# Building a nanobody against a bacterial monooxygenase, one mutation at a time

A tryptophan sits exposed on the target's surface, broad, flat and greasy, and the nanobody in this post settles several of its side chains against it. Around that tryptophan lie a helix carrying both acidic and basic residues and a cluster of tyrosines and phenylalanines. A good binder has to satisfy all of these at once.

The target is an antibiotic biosynthesis monooxygenase from Bacillales, and the binder is a nanobody, a single antibody domain that makes contact mainly through three loops, CDR1 to CDR3. Everything here, structures and binding outcomes alike, is computed; nothing has been measured.

Target sequence: MFVKIYQYRIQPNKEEEYLEIQEKAAAIYAKHIDLKSVHIIYNANHSKWIQITWFKDEESYNRGIKLVNKEIERKKDLWQAFQSVLESRN

Starting nanobody: QVQLQESGGGLVQPGGSLRLSCAASGSISDILAMGWYRQAPGKQRELVAAIFSEGITLYADSVKGRFTISRDNAKNTVYLQMNSLKPEDTAVYYCTAKDDFFGPDYWGQGTQVTVSS

Predicted starting complex, target first:
Amino acid sequence: MFVKIYQYRIQPNKEEEYLEIQEKAAAIYAKHIDLKSVHIIYNANHSKWIQITWFKDEESYNRGIKLVNKEIERKKDLWQAFQSVLESRN
Amino acid sequence: QVQLQESGGGLVQPGGSLRLSCAASGSISDILAMGWYRQAPGKQRELVAAIFSEGITLYADSVKGRFTISRDNAKNTVYLQMNSLKPEDTAVYYCTAKDDFFGPDYWGQGTQVTVSS
């Protein structure tokens, strides 16, 4: 079992767009990596979204992530959309 | 972990050119994208340019046609060639890297670019 945890601050009124991007990106991950589950939690105390993603194992993740990254590169509009909904750092 | 080191900032006249460099080191296999953000005084950080591992590029509209991002894979170094510089380009420029779509951005310390006569 291999787990990745991601955290984000999302711009006000961009939550629906963020969740649509999550769904599209998770579908790309699931093509290439044995994805067991994705949990998305909003922590109101810190104004952060937390993503907990469960994969079968680290070796299959390390191989599959290369294919994911190549597909993301061909879908640069999705990558750019994700950057546009993130709150500025600091 | 990835460490990023920027260089090449400085003072330049309007209409001039400057080339920024960013060397990546550490756990750098399979980086999805590297790029540049900038932050002017009193403004939010903005994406300037990004380059993916296979060479696809993105540019902010404000810099298209003037700035060119490139990568030297042998040196794990990304360059930003900045031509036809304007006072509005004055900012601290940060190199960034991302190793997967959801992963955290890695950030350099920043390099100052000042465009002034």

Residues are numbered sequentially along each chain as shown, so the nanobody numbers don't follow an antibody scheme. The tryptophan is the target's Trp79. In the starting model, the binder's Leu47, Ala50, Phe52 and Leu58 pack on it. In CDR2, the backbones of Glu54, Gly55 and Ile56 hydrogen-bond to the target's Glu73. In CDR3, Phe101 sits among Ile21, Ala25, Tyr29, Ile72, Leu78, Trp79 and Phe82 of the target, with Phe102 beside it. This nanobody is the first reference. Each design below changes the current reference, and replaces it only if it is predicted to bind better.

## 1. p.Glu54Lys and p.Leu58Tyr

What do p.Glu54Lys and p.Leu58Tyr, both in CDR2, do to the strength of the complex?

Together they are predicted to strengthen it, and this design becomes the reference. Glu54 packs on the target's Glu73 and hydrogen-bonds to it through its backbone. Lys54 keeps both contacts, though it now sits near a like charge, the target's Lys70. Leu58 packs on the target's Lys76 and Trp79, whereas Tyr58 packs on Gln80 instead. Elsewhere, the binder's Asp100 gains a hydrogen bond to Tyr29. One plausible reason for the gain is that a negative side chain no longer sits against the negative Glu73. The two mutations arrive together, so neither can claim the credit.

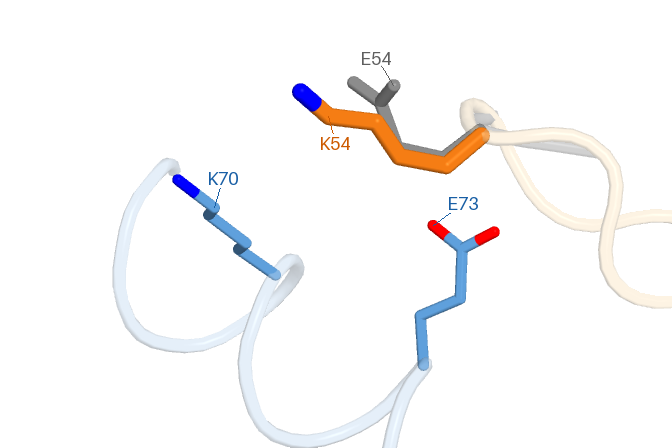
Close-up of p.Glu54Lys, with the old side chain in gray, the new one in orange, and the target's Lys70 and Glu73 in blue. Each close-up shows one of several predicted models, with close polar atoms joined by dashes; a bond that most other predictions lack is treated as absent in the text.

## 2. p.Lys54Phe and p.Lys98Tyr

Is this binder a worse binder with p.Lys54Phe in CDR2 and p.Lys98Tyr in CDR3 than the reference is?

No, it is predicted to bind about the same, so the reference stays. Phe54 keeps the backbone hydrogen bond and the packing on the target's Glu73, and drops the like charge near Lys70. Lys98 makes only slight contact with Trp79 and Gln83, while Tyr98 packs properly on Trp79. The binder's Asp30 and Asp99 also form salt bridges with the target's Lys66 and Lys4, and Leu47 reaches Gln83. Against that, Ala50 comes away from Trp79, Phe52 comes away from Lys76, and the backbone of Thr57 loses its hydrogen bond to Lys76. The likeliest reading is that gains and losses roughly cancel.

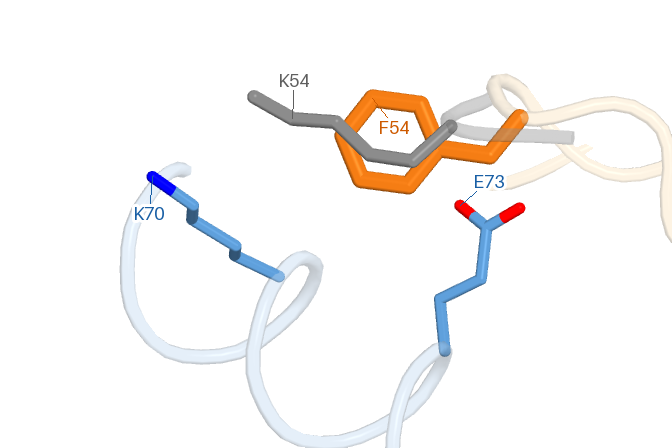
Close-up of p.Lys54Phe beside the target's Lys70 and Glu73.

## 3. p.Phe52Trp

I only have budget for variants that improve binding. Does p.Phe52Trp, in CDR2, qualify?

It doesn't; predicted binding goes down, and the reference stays. Phe52 packs on the target's Glu73, Lys76 and Trp79. Trp52 holds on to Glu73 and Trp79 and adds Ile72, but gives up Lys76. Ser29 and Ser53 pick up new hydrogen bonds, to Asn62 and Lys66 and to Glu73 respectively. Meanwhile Leu47 and Ala50 both lose their packing on Trp79, and Thr57 loses its backbone hydrogen bond to Lys76. The larger ring system probably takes up room that its neighbors were using against Trp79.

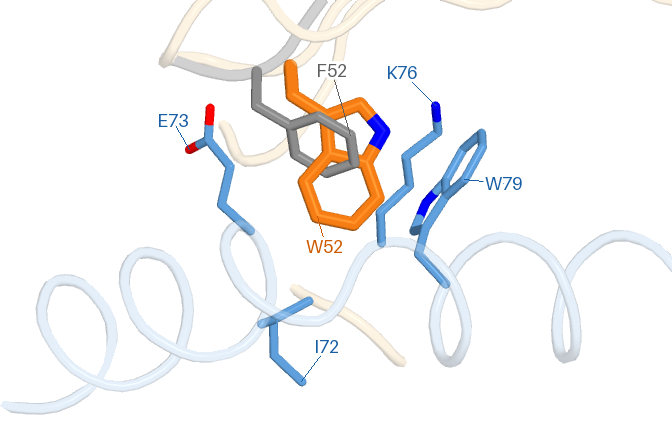
Close-up of p.Phe52Trp with the target's Ile72, Glu73, Lys76 and Trp79.

## 4. p.Asp100Tyr and p.Phe101Trp

Would p.Asp100Tyr and p.Phe101Trp, neighbors in CDR3, be a step backward for this binder?

Yes, a large one: binding is predicted to worsen sharply, and the reference stays. In the reference, Asp100 hydrogen-bonds to the target's Tyr6, Tyr29 and Tyr61, and Phe101 fills the greasy pocket, with its backbone hydrogen-bonded to Tyr29. With both residues changed, the model can't settle on a believable pose, so there are no new contacts to read. Tryptophan may simply be too big for the space phenylalanine fills, but the loss of the acid at position 100 could matter just as much. This design can't separate them.

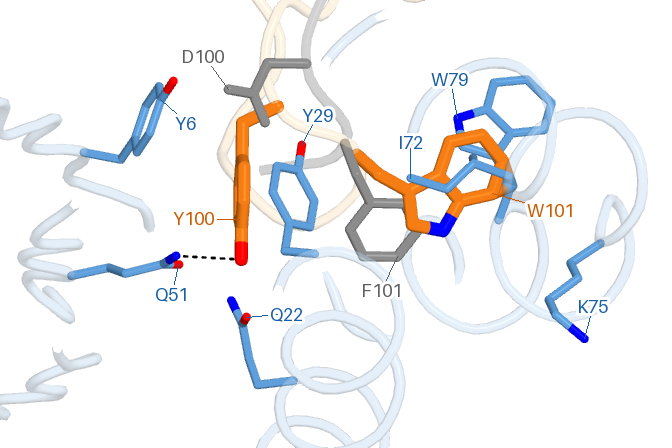
Close-up of p.Phe101Trp and p.Asp100Tyr with the target's Tyr6, Gln22, Tyr29, Gln51, Ile72, Lys75 and Trp79.

## 5. p.Phe101Asn

Would you expect p.Phe101Asn to destabilise the binder–target complex?

Yes, the complex is predicted to be strongly destabilised, and the reference stays. This time position 101 changes alone. Phe101 packs on Ile21, Ala25, Tyr29, Ile72, Leu78, Trp79 and Phe82 of the target, and no trustworthy pose survives its replacement. Asparagine is smaller and polar, so it likely leaves this greasy pocket both underfilled and poorly matched.

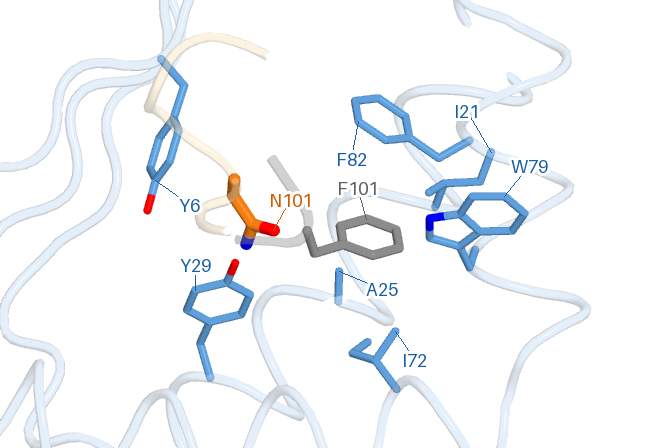
Close-up of p.Phe101Asn, laid onto the earlier design's pose, with the target's Tyr6, Ile21, Ala25, Tyr29, Ile72, Trp79 and Phe82.

## 6. p.Asp100Arg and p.Asp105Ser

Are p.Asp100Arg and p.Asp105Ser, both in CDR3, something I'd regret ordering, binding-wise?

Not really; predicted binding is unchanged, and the reference stays. Arg100 reverses the charge, keeps the hydrogen bond to the target's Tyr61 and packs on Ile65, but loses the hydrogen bonds to Tyr6 and Tyr29. Asp105 has only a slight contact with Gln83, and Ser105 has no lasting one. Ala33 gains packing on Trp79, while Phe101 loses its contacts with Tyr29 and Phe102 comes away from Phe82. That tally looks like a loss, so the contacts don't explain the flat result.

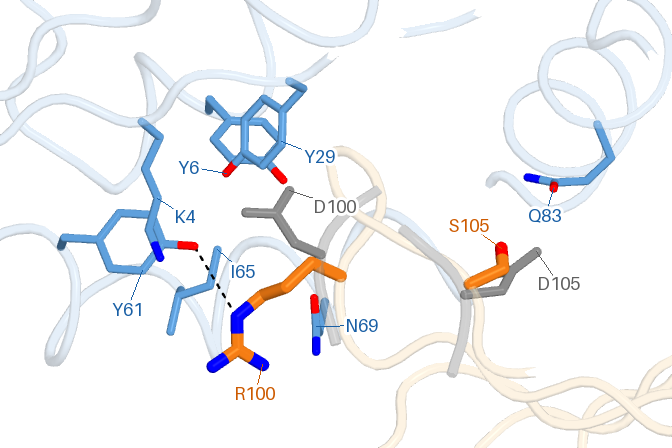
Close-up of p.Asp100Arg and p.Asp105Ser with the target's Lys4, Tyr6, Tyr29, Tyr61, Ile65, Asn69 and Gln83.

## 7. p.Ser29Arg

What does p.Ser29Arg, in CDR1, do to the strength of the complex?

Nothing notable, according to the prediction, and the reference stays. Ser29 has no lasting contact with the target, and Arg29 manages only a glancing one with Asn62. The long, charged side chain probably finds no firm partner at this edge of the interface.

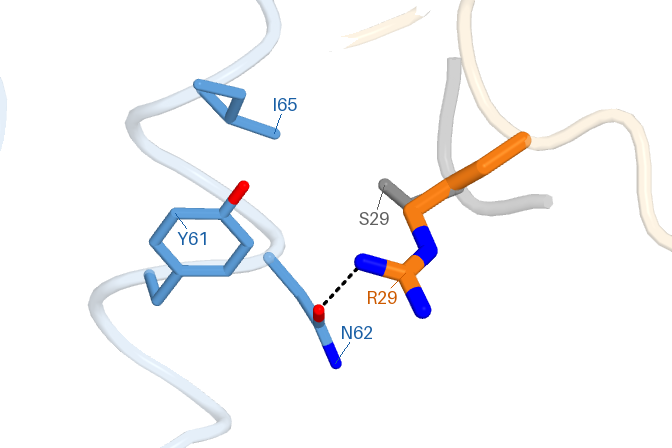
Close-up of p.Ser29Arg near the target's Tyr61, Asn62 and Ile65.

## 8. p.Phe101Tyr

Is this binder a worse binder after p.Phe101Tyr than the reference is?

Yes, it is predicted to bind far worse, and the reference stays. Tyrosine is phenylalanine plus one hydroxyl group, so the aromatic ring is still there. Even so, the model finds no dependable pose, and the packing of Phe101 across its pocket can't be recovered. The likely problem is the added polar group, which would have to sit among mostly greasy side chains.

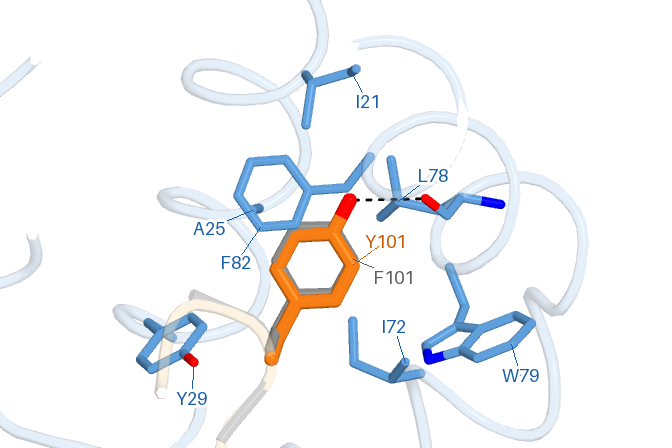
Close-up of p.Phe101Tyr with the target's Ile21, Ala25, Tyr29, Ile72, Leu78, Trp79 and Phe82.

## 9. p.Leu32Asn and p.Lys54Tyr

I only have budget for variants that improve binding. Do p.Leu32Asn in CDR1 and p.Lys54Tyr in CDR2 qualify?

They don't; binding is predicted to go down, and the reference stays. Leu32 packs on the target's Asn69 and Ile72, but Asn32 keeps only Asn69. Tyr54 packs on both Lys70 and Glu73 and retains its backbone hydrogen bond to Glu73. Asp100 also gains packing on Ile65, while Phe52 loses Lys76 and Ser53 loses its hydrogen bond to Glu73. Polar asparagine is probably a poorer match for Ile72 than leucine, though the pairing leaves the blame shared.

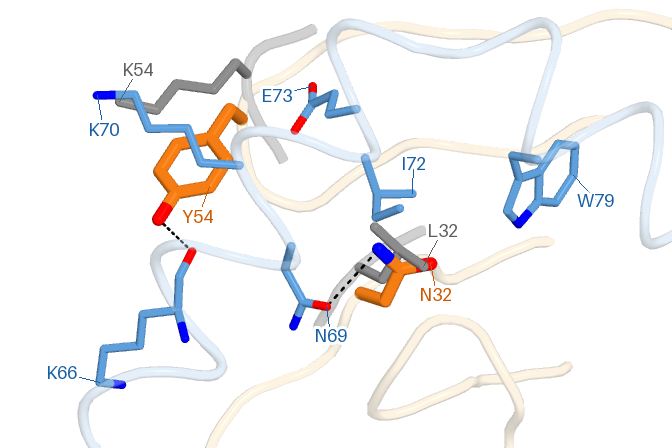
Close-up of p.Lys54Tyr and p.Leu32Asn with the target's Lys66, Asn69, Lys70, Ile72, Glu73 and Trp79.

## 10. p.Ser53Lys and p.Phe101Val

Would p.Ser53Lys in CDR2 and p.Phe101Val in CDR3 be a step backward for this binder?

Yes, binding is predicted to worsen greatly, and the reference stays. Ser53 hydrogen-bonds to the target's Glu73, and Phe101 fills its pocket. With both changed, the modelled complex has no reliable pose. Valine is greasy but small and lacks a ring, so it probably underfills the space. The lysine came along too, and its share is unknown.

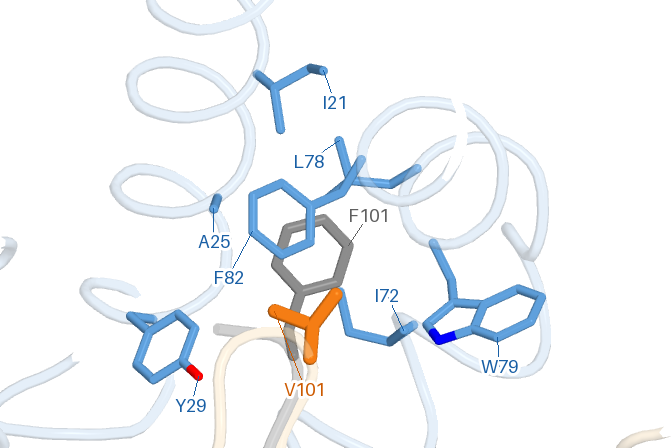
Close-up of p.Phe101Val with the target's Ile21, Ala25, Tyr29, Ile72, Leu78, Trp79 and Phe82.

## 11. p.Leu32Ile

Would you expect p.Leu32Ile to destabilise the binder–target complex?

Yes, the complex is predicted to be strongly destabilised, and the reference stays. Leu32 packs on the target's Asn69 and Ile72. Isoleucine is just as greasy and has the same number of atoms, but branches closer to the backbone, and the model no longer offers a pose worth trusting. Shape may be what matters, yet with no contacts to compare, the size of the drop remains unexplained.

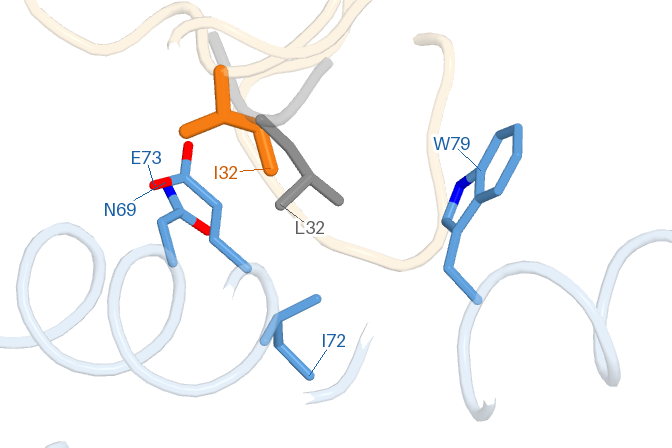
Close-up of p.Leu32Ile with the target's Asn69, Ile72, Glu73 and Trp79.

## 12. p.Asp100Glu

Is p.Asp100Glu something I'd regret ordering, binding-wise?

No, it is predicted to improve binding, and it joins the reference. Glu100 keeps the hydrogen bonds to the target's Tyr6, Tyr29 and Tyr61, then adds a salt bridge with Lys4 and packing on Ile65. Nearby, Ala33 packs on Trp79, and Phe102 gains Ala26 and a backbone hydrogen bond to Tyr8, at the price of its packing on Phe82. The likely reason is length: glutamate carries the same charge as aspartate on a longer side chain, which can reach Lys4.

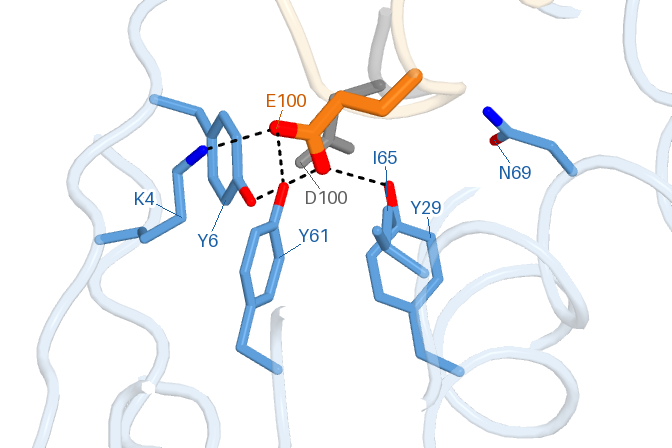
Close-up of p.Asp100Glu with the target's Lys4, Tyr6, Tyr29, Tyr61, Ile65 and Asn69.

## 13. p.Asp30Tyr and p.Ser53Gly

What do p.Asp30Tyr in CDR1 and p.Ser53Gly in CDR2 do to the strength of the complex?

They are predicted to weaken it, and the reference stays. Asp30 only grazes the target's Lys66 and Asn69, whereas Tyr30 packs on Asn69 and Glu73 and hydrogen-bonds to Glu73. Gly53 has no side chain to replace serine's hydrogen bond to Glu73, and is left with a faint contact. Phe52 gains Ile72 and Ile56 gains Lys76, but Tyr37 loses its hydrogen bond to Gln83, and Leu47 and Ala50 lose Trp79. The weakened grip on Trp79 may outweigh the new contacts; which mutation causes it isn't clear.

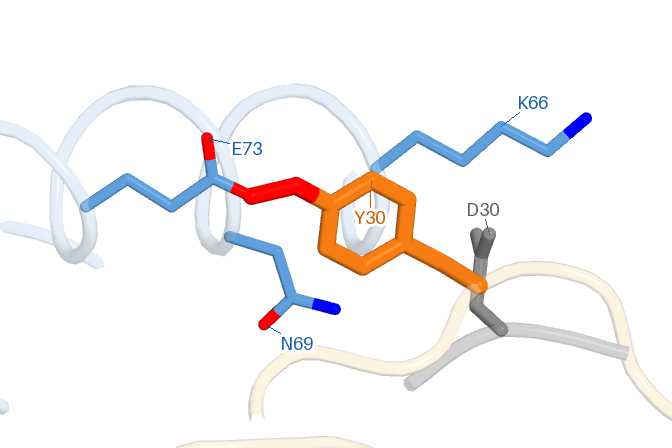
Close-up of p.Asp30Tyr with the target's Lys66, Asn69 and Glu73.

## 14. p.Asp99Tyr

Is this binder a worse binder after p.Asp99Tyr, in CDR3, than the reference is?

No, it is predicted to bind better, and the mutation is carried forward. The backbone of residue 99 hydrogen-bonds to the target's Asn69 before and after. The new tyrosine side chain makes no recorded contact of its own. The one gain is next door, where Lys98 now hydrogen-bonds to Gln83. That is thin evidence, and the contacts don't really account for the improvement.

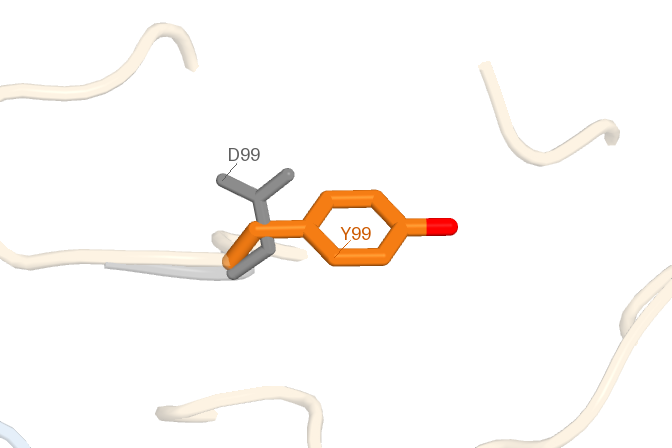
Close-up of p.Asp99Tyr, with no target residue close enough to be drawn.

## 15. p.Ile56Thr and p.Tyr58Ile

I only have budget for variants that improve binding. Do p.Ile56Thr and p.Tyr58Ile, both in CDR2, qualify?

They qualify; predicted binding goes up, and both join the reference. Thr56 keeps the backbone hydrogen bond and the packing on the target's Glu73, and adds a side-chain hydrogen bond to the same residue. Tyr58 packs on Gln80 alone, while Ile58 packs on Lys76, Trp79 and Gln80. A polar group facing Glu73 and a greasy one against Trp79 both make chemical sense, but the design doesn't show which contributes more.

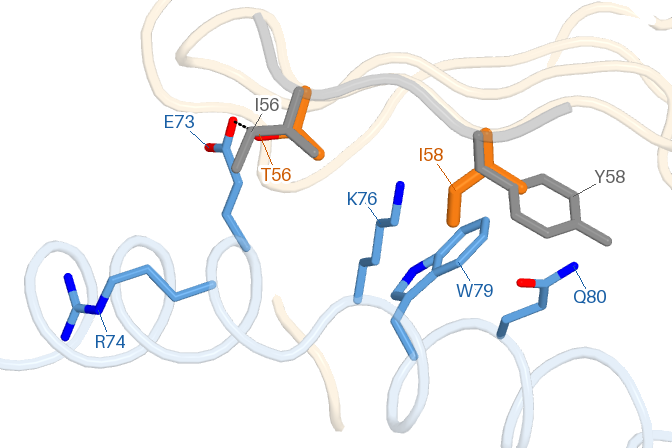
Close-up of p.Ile56Thr and p.Tyr58Ile with the target's Glu73, Arg74, Lys76, Trp79 and Gln80.

## 16. p.Ala33Arg

Would p.Ala33Arg, in CDR1, be a step backward for this binder?

Yes, binding is predicted to worsen greatly, and the reference stays. Arg33 still packs on the target's Trp79, just as Ala33 does. The damage shows around it: Ala50 loses Trp79, Phe52 loses Lys76, and Ser53 loses its hydrogen bond to Glu73. A long, charged side chain probably crowds a spot that suits a small one.

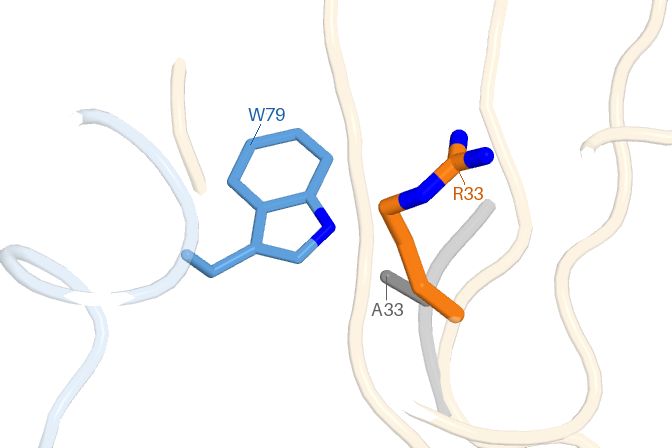
Close-up of p.Ala33Arg against the target's Trp79.

## The best design

The overall best is the reference from p.Ile56Thr and p.Tyr58Ile. Relative to the starting nanobody it carries Lys54, Thr56, Ile58, Tyr99 and Glu100, and it is predicted to bind far better.

Final nanobody: QVQLQESGGGLVQPGGSLRLSCAASGSISDILAMGWYRQAPGKQRELVAAIFSKGTTIYADSVKGRFTISRDNAKNTVYLQMNSLKPEDTAVYYCTAKYEFFGPDYWGQGTQVTVSS

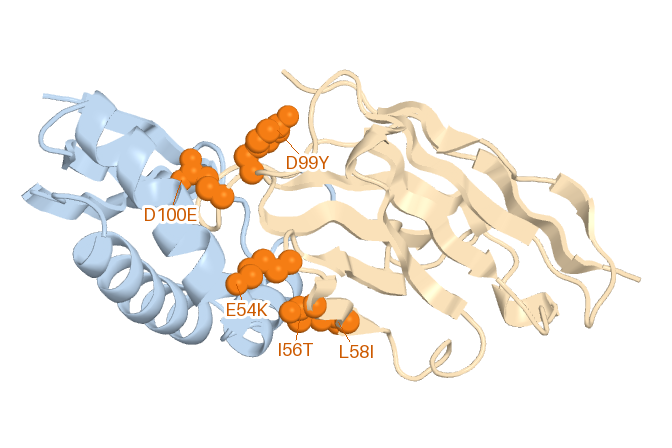
The whole final complex, with the target in pale blue, the binder in pale orange, and the side chains that differ from the start as orange spheres.

## What this target wants from a binder

The predictions favor phenylalanine at position 101 above all. Asparagine and tyrosine each fail there alone, and tryptophan and valine fail in company. The pocket seems to want a ring of that size with no polar group.

Position 100 favors an acid long enough to reach Lys4 while still meeting the target's tyrosines. Glutamate beats aspartate in a clean comparison, although arginine, paired with another change, held level.

Around Trp79, the predictions favor a close fit over sheer bulk: phenylalanine rather than tryptophan at 52, and a small residue at 33. Isoleucine at 58 looks good, but was tested only alongside threonine at 56. Leucine at 32 is worth keeping, since even isoleucine is predicted to be costly.

Facing Glu73, the better designs have a serine at 53 and a threonine at 56, both able to hydrogen-bond, and no acid at 54. Each of those hints comes from paired mutations, so hold them loosely. Tyrosine at 99 is favored for reasons the contacts don't reveal, and position 29 seems indifferent. The things to avoid are polar or ill-sized side chains in the Phe101 pocket, and bulk that pushes its neighbors off Trp79.